A helical minibinder against a lipoprotein

The site on this target, a lipoprotein, posed a problem of mixed chemistry. Aromatic and aliphatic side chains lay among glycines and alanines that left the backbone accessible, with amides and lysines close by. A binder had to cover the nonpolar surface without leaving polar groups buried and unpaired.

Target sequence: MKKLTTALLAAGLIISASACSAPAKLTTAETCDRLKIVVTDPSANAGKTGMVILGNKLRPLVGGASDEMKPAVQAILDYADENAKENPDSEKVAQLQAGYQKAGATFGQLCNN

Starting binder, 63 residues: SEEILRLFMEALKKYQERVEEIMEEHEKKGLSLKSVYWFIIFAYNMFMFEFNFALEELEKEQQ

The two are predicted to dock like this:
């Protein structure tokens, strides 16, 4: 009884602390798992509406992404946000495409598990 | 119909160029097959986005 009660309270406190503070930093593996779901979703290759959806999925992930993966998540988000605009800037899009491709390289190097 | 095919072929050509760049980088740097796979997935996403965006713009012009 005491052992089970103590475990529940400790678990409860840990969960509550995590919920009440800034989001905990994800590990690289956790960031990879979440990013993999986002980039394989059909919205990731849909038109302008897909870019809005992609950006909305990535925005909360950037803040919690591991330091190794944050540049890749940010690059994908920046690509999505520019392409979601009513009138994307073609030169900025070209630059962001290079960043998007580099994010693919980072993903391939770090997320192959 | 002819405009749709043209837009598709333009996007496909860009995709082919990106895949060729990925395969060249693999040869030079010895990338793993899993890394090449993910490079191609990201290139595919750009291809499909570019095609779907072009279709959306074409549909606006025809309204």

All structures and binding outcomes described here were computed, and none was measured.

The binder began with its second helix lying along the site. Its Trp38 and Phe42 met the region around target Phe107, Met46 lay against target Tyr100, and Phe49 reached target Met51. Each step was compared with the parent sequence, the best design up to that point. Changed positions were in the second helix unless noted.

Step 1. F39Q+M46Q ranked better and became the parent sequence. Binder Met46 had rested against target Gln97, Tyr100 and Gln101, whereas Gln46 hydrogen-bonded to Gln101. Binder Gln39 kept the phenylalanine's contact with target Ala105 but not Gly104. Pairing amide with amide may have helped, although neither change was tested alone.

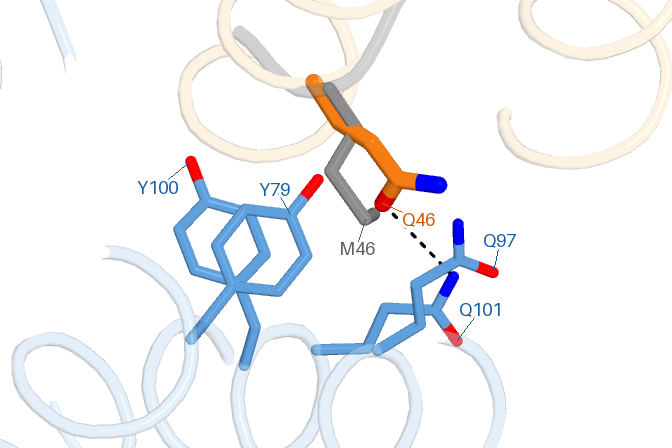
M46Q beside target Tyr79, Gln97, Tyr100 and Gln101, with the old side chain gray, the new one orange and target residues blue. Throughout, dashed lines are the polar contacts of just the one model drawn; only those that persist from model to model count as bonds in the text.

Step 2. With F53L+E56D+E61Q, predicted binding was greatly improved, and all three changes were carried forward. Binder Phe53 had only grazed the surface, but Leu53 settled against target Gly47, Lys48, Met51 and Asn83, suggesting that a branched chain fitted where a flat ring could not. Binder Asp56 preserved the hydrogen bond to the target Lys48 backbone with a shorter side chain. Position 61 made no lasting contact before or after.

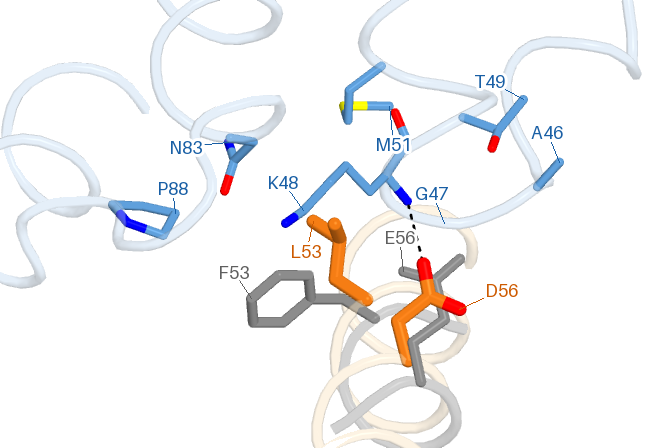
F53L and E56D near target Gly47, Lys48, Met51 and Asn83.

Step 3. R18G+E50D+N52S had a negative predicted effect and was discarded. Removing Arg18 from the binder's first helix ended a contact with target Gln101, and shortening Glu50 lost its hydrogen bond to target Gln97. Binder Ser52 bonded to the target backbone at Gly47 instead of Asn45. Either the lost contacts or glycine's tendency to loosen helices could have been responsible.

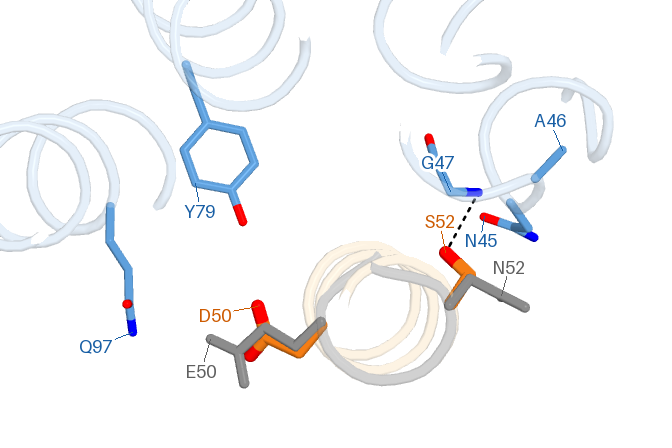
N52S and E50D near target Asn45, Gly47, Tyr79 and Gln97.

Step 4. N45G+F49I+N52G left predicted binding essentially unchanged, so the parent sequence stayed. Binder Asn45 and Asn52 gave up hydrogen bonds to the backbone of target Val39 and Asn45, respectively. Binder Ile49 kept target Met51 and Tyr79 but lost the ring's contacts with Ala44, Leu54 and Tyr100. These interactions appeared dispensable, unless the changes offset one another.

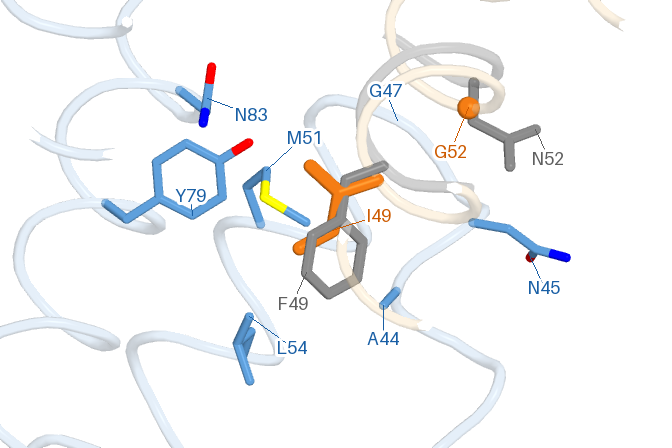
F49I and N52G near target Ala44, Asn45, Met51 and Tyr79.

Step 5. Y44I+K60E ranked about level with the parent sequence and was not adopted. Binder position 44 had no persistent target contact with either side chain. Binder Lys60 had skimmed target Glu86 and Asn87, and Glu60 only brushed target Lys48, probably too lightly for the charge reversal to matter.

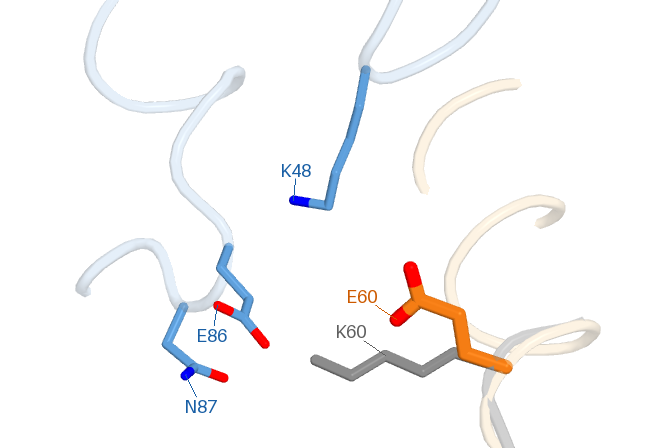
K60E near target Lys48, Glu86 and Asn87.

Step 6. W38V+F42V+Q46N was predicted to destabilize the complex severely and was rejected. In the parent sequence, Trp38 covered target Lys36, Thr40 and Phe107, while Phe42 sat among target Val39, Ile76, Tyr100, Ala103, Gly104 and Phe107. The variant could not be placed reliably, so its contacts were unknown. Valines were probably too small to replace those rings, and binder Asn46 may have fallen short of target Gln101.

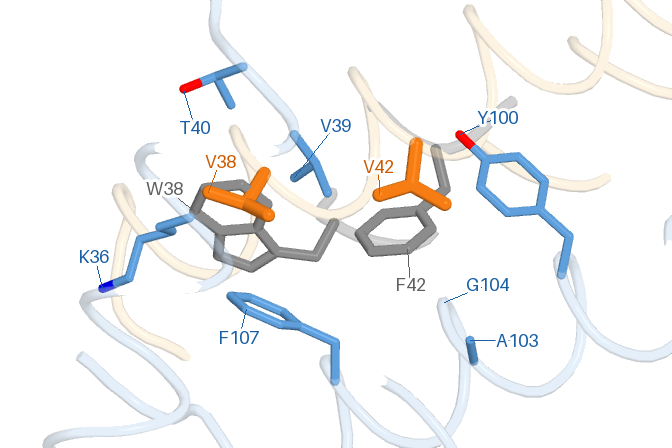
F42V and W38V with target Lys36, Val39, Thr40, Tyr100 and Phe107.

Step 7. E20Q+Q39L+D56E ranked far worse and was set aside. Binder Leu39 added contact with target Gly104, and Glu56 touched target Gly47 while still bonding to the Lys48 backbone. Position 20, in the binder's first helix, remained out of steady contact. The contacts did not explain the decline.

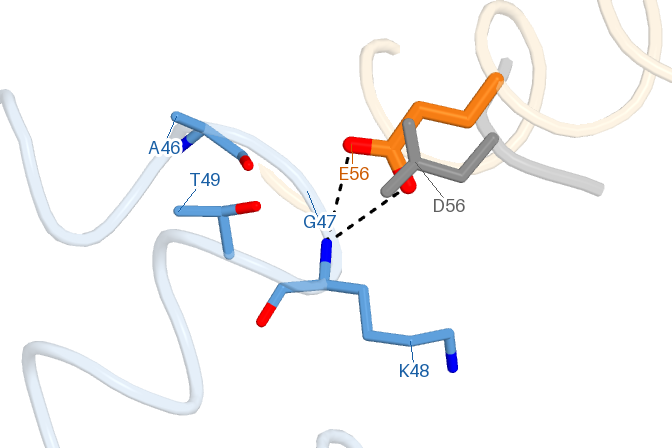
D56E near target Ala46, Gly47, Lys48 and Thr49.

Step 8. S35L+L53W sharply reduced predicted binding and was dropped. Binder Trp53 lay against target Lys48 and Pro88, losing leucine's contacts with Gly47, Met51 and Asn83, perhaps because the indole was too bulky. Binder Leu35 spread from target Gly108 onto Ala105 and Gln109. Target Lys48 gained a salt bridge with binder Glu57, but also a nearby like charge in binder Lys60.

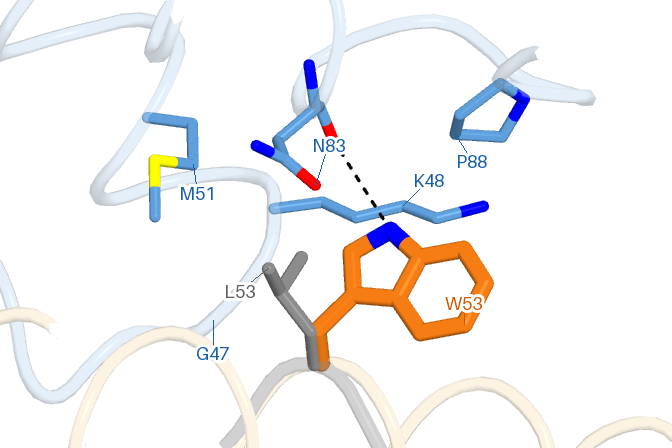
L53W near target Lys48, Met51, Asn83 and Pro88.

Step 9. The predicted effect of Q39N+F42V+D56A was strongly negative, and the parent sequence was retained. No dependable bound arrangement emerged. Valine presumably underfilled the pocket that had held binder Phe42, while Ala56 had no side-chain group able to bond to the target Lys48 backbone.

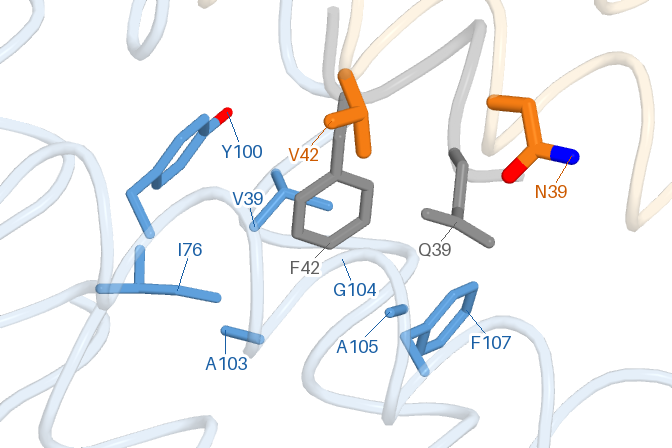
F42V and Q39N with target Val39, Ile76, Tyr100, Ala105 and Phe107.

Step 10. N45I+M48K+L53K ranked far worse and went no further. Binder Lys53 only brushed target Asn83 and Pro88, vacating leucine's place against Met51, where a charge was probably costly to bury. Binder Ile45 replaced a hydrogen bond to the target Val39 backbone with simple packing, and binder Lys48 still touched target Asn45. Binder Gln46 also switched its hydrogen bond from target Gln101 to Gln97.

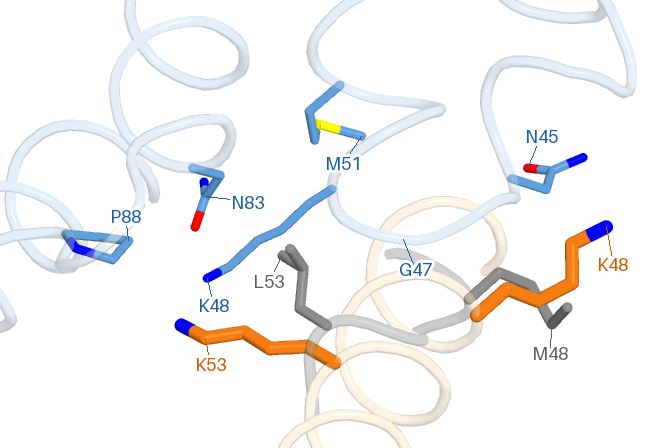
L53K and M48K near target Asn45, Met51, Asn83 and Pro88.

Step 11. For K34Y+F49L+N52H the predicted effect was about neutral, and nothing was carried forward. Binder Tyr34 added hydrogen bonds to target Lys36 and the Cys111 backbone, while His52 kept the bond to the target Asn45 backbone. Binder Leu49 still met target Met51 and Tyr79. Binder Leu53, however, lost contact with target Gly47 and Lys48, which may have cancelled any gain.

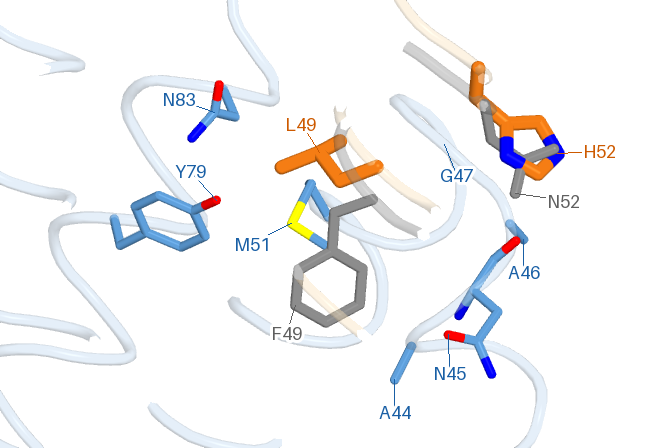
F49L and N52H near target Asn45, Gly47, Met51 and Tyr79.

Step 12. K34Q+Q39R+F49I was predicted to stabilize the complex and became the parent sequence. Binder Lys34 had leaned on target Asn112, whereas Gln34 hydrogen-bonded to the target Cys111 backbone. Binder Arg39 stayed on target Ala105, Ile49 held target Met51 and Tyr79, and Trp38 gained contact with target Gly108. The new hydrogen bond was a plausible contributor, but its effect was not isolated.

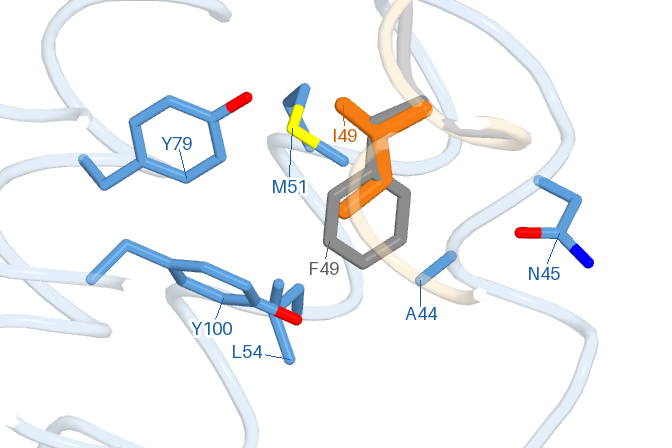
F49I near target Ala44, Met51, Leu54, Tyr79 and Tyr100.

Step 13. With F42V+M48H, predicted binding was greatly reduced, and both changes were rejected. The binder's position on the target became uncertain. Binder Met48 had touched only target Asn45, whereas Phe42 had filled a largely nonpolar pocket, so loss of the ring was the likelier cause.

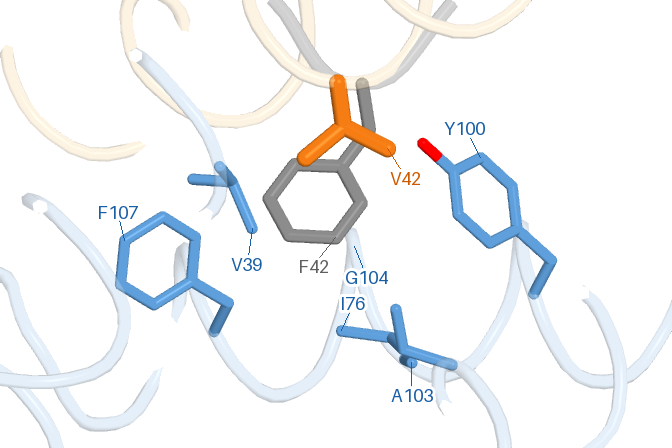
F42V with target Val39, Ile76, Tyr100 and Phe107.

Step 14. S35T+F42N+N52Q ranked far worse and was discarded. Again no trustworthy complex was obtained. Binder Ser35 had scarcely reached target Gly108, and position 52 had tolerated other residues. Suspicion therefore fell on binder Asn42, a small polar amide offered to a pocket lined by target Val39, Ile76 and Phe107.

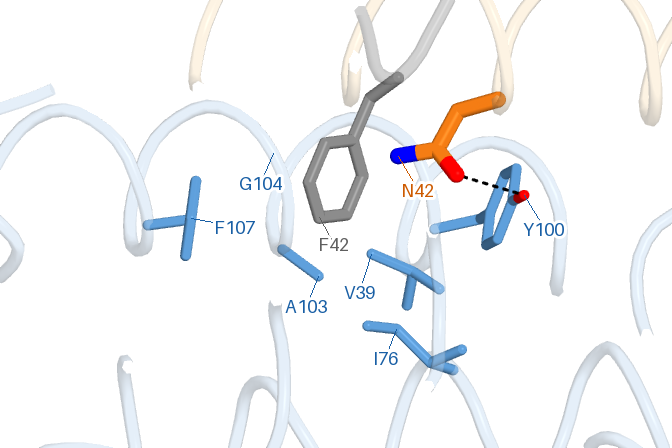
F42N with target Val39, Ile76, Tyr100 and Phe107.

Step 15. R39V+M48E+L53N had a large negative predicted effect and was not kept. Binder Asn53 hydrogen-bonded to target Lys48 and Asn83 but gave up leucine's packing, including that against Met51. Binder Val39 made only glancing contact with target Gly104 and Ala105, and Glu48 remained against target Asn45. The new polar bonds apparently could not repay the lost nonpolar contact.

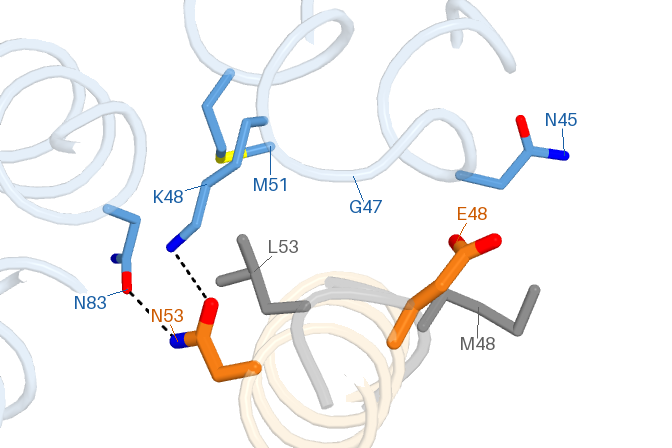
L53N and M48E near target Asn45, Lys48, Met51 and Asn83.

Step 16. Q46F+I49L was predicted to destabilize the complex markedly, and the parent sequence stood. Binder Phe46 lay against target Tyr79, Gln97 and Tyr100 but could not keep the hydrogen bond to Gln101. Binder Leu49 exchanged target Tyr79 for Ala44 and Tyr100. Because leucine had been tolerated there in step 11, the ring at position 46 seemed the more probable cause.

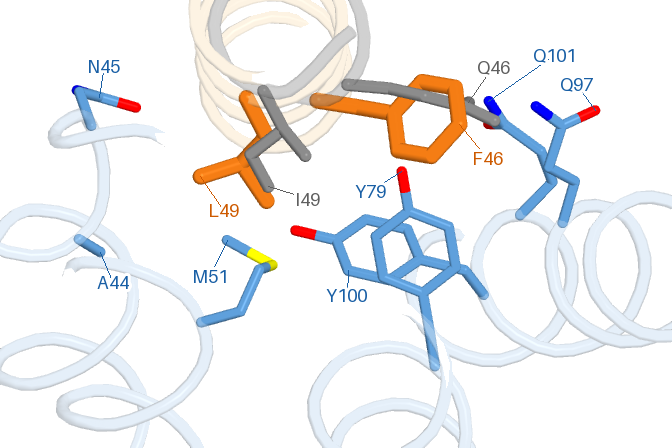
I49L and Q46F near target Met51, Tyr79, Gln97, Tyr100 and Gln101.

Step 17. R18T+W38D+N52H ranked worse and was not adopted. Binder Asp38 formed a salt bridge with target Lys36 and still touched Phe107, but no longer covered Thr40 or Gly108. Binder positions 45, 46 and 52 lost their hydrogen bonds to the target, while position 18 in the first helix remained marginal. The ion pair seemed insufficient to offset these losses.

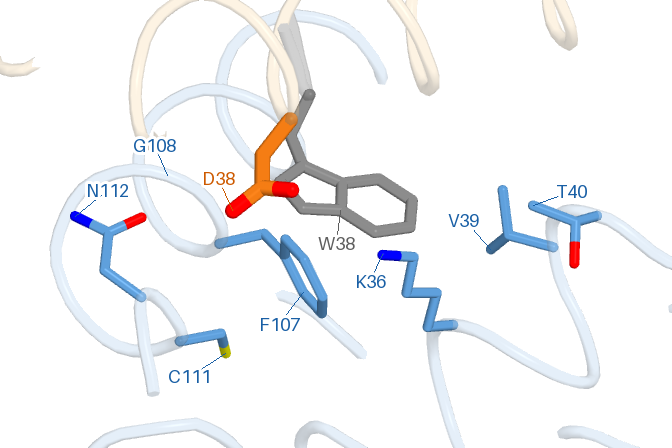
W38D near target Lys36, Thr40, Phe107 and Gly108.

The best design overall came from step 12. It carried K34Q+F39R+M46Q+F49I+F53L+E56D+E61Q, ranked far better than the starting binder and had a confidently predicted interface.

Final sequence: SEEILRLFMEALKKYQERVEEIMEEHEKKGLSLQSVYWRIIFAYNQFMIEFNLALDELEKQQQ

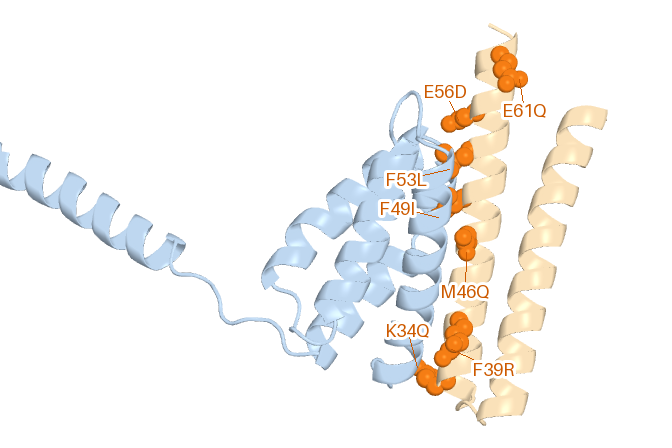
The final complex, with the target pale blue, the binder pale orange and side chains that differ from the start as orange spheres.

The predictions favored a helix with nonpolar anchors spaced along one face, although the role of each position was inferred from combined changes. Binder Phe42 filled the pocket between target Val39, Ile76, Tyr100 and Phe107, Trp38 covered the adjoining surface, and Leu53 fitted against target Met51 and Asn83. Binder position 49 accepted phenylalanine, leucine or isoleucine. Around these anchors, the preferred binder residues were polar: Gln46 bonded to target Gln101, Gln34 and Asp56 bonded to the target backbone, and glutamine or arginine at position 39 lay over target Ala105.

The predictions disfavored small residues at binder positions 38 and 42, aromatic or polar residues at 53, and nonpolar residues at 39 and 46. Designs that gained a hydrogen bond or salt bridge while giving up an anchor's packing still ranked worse.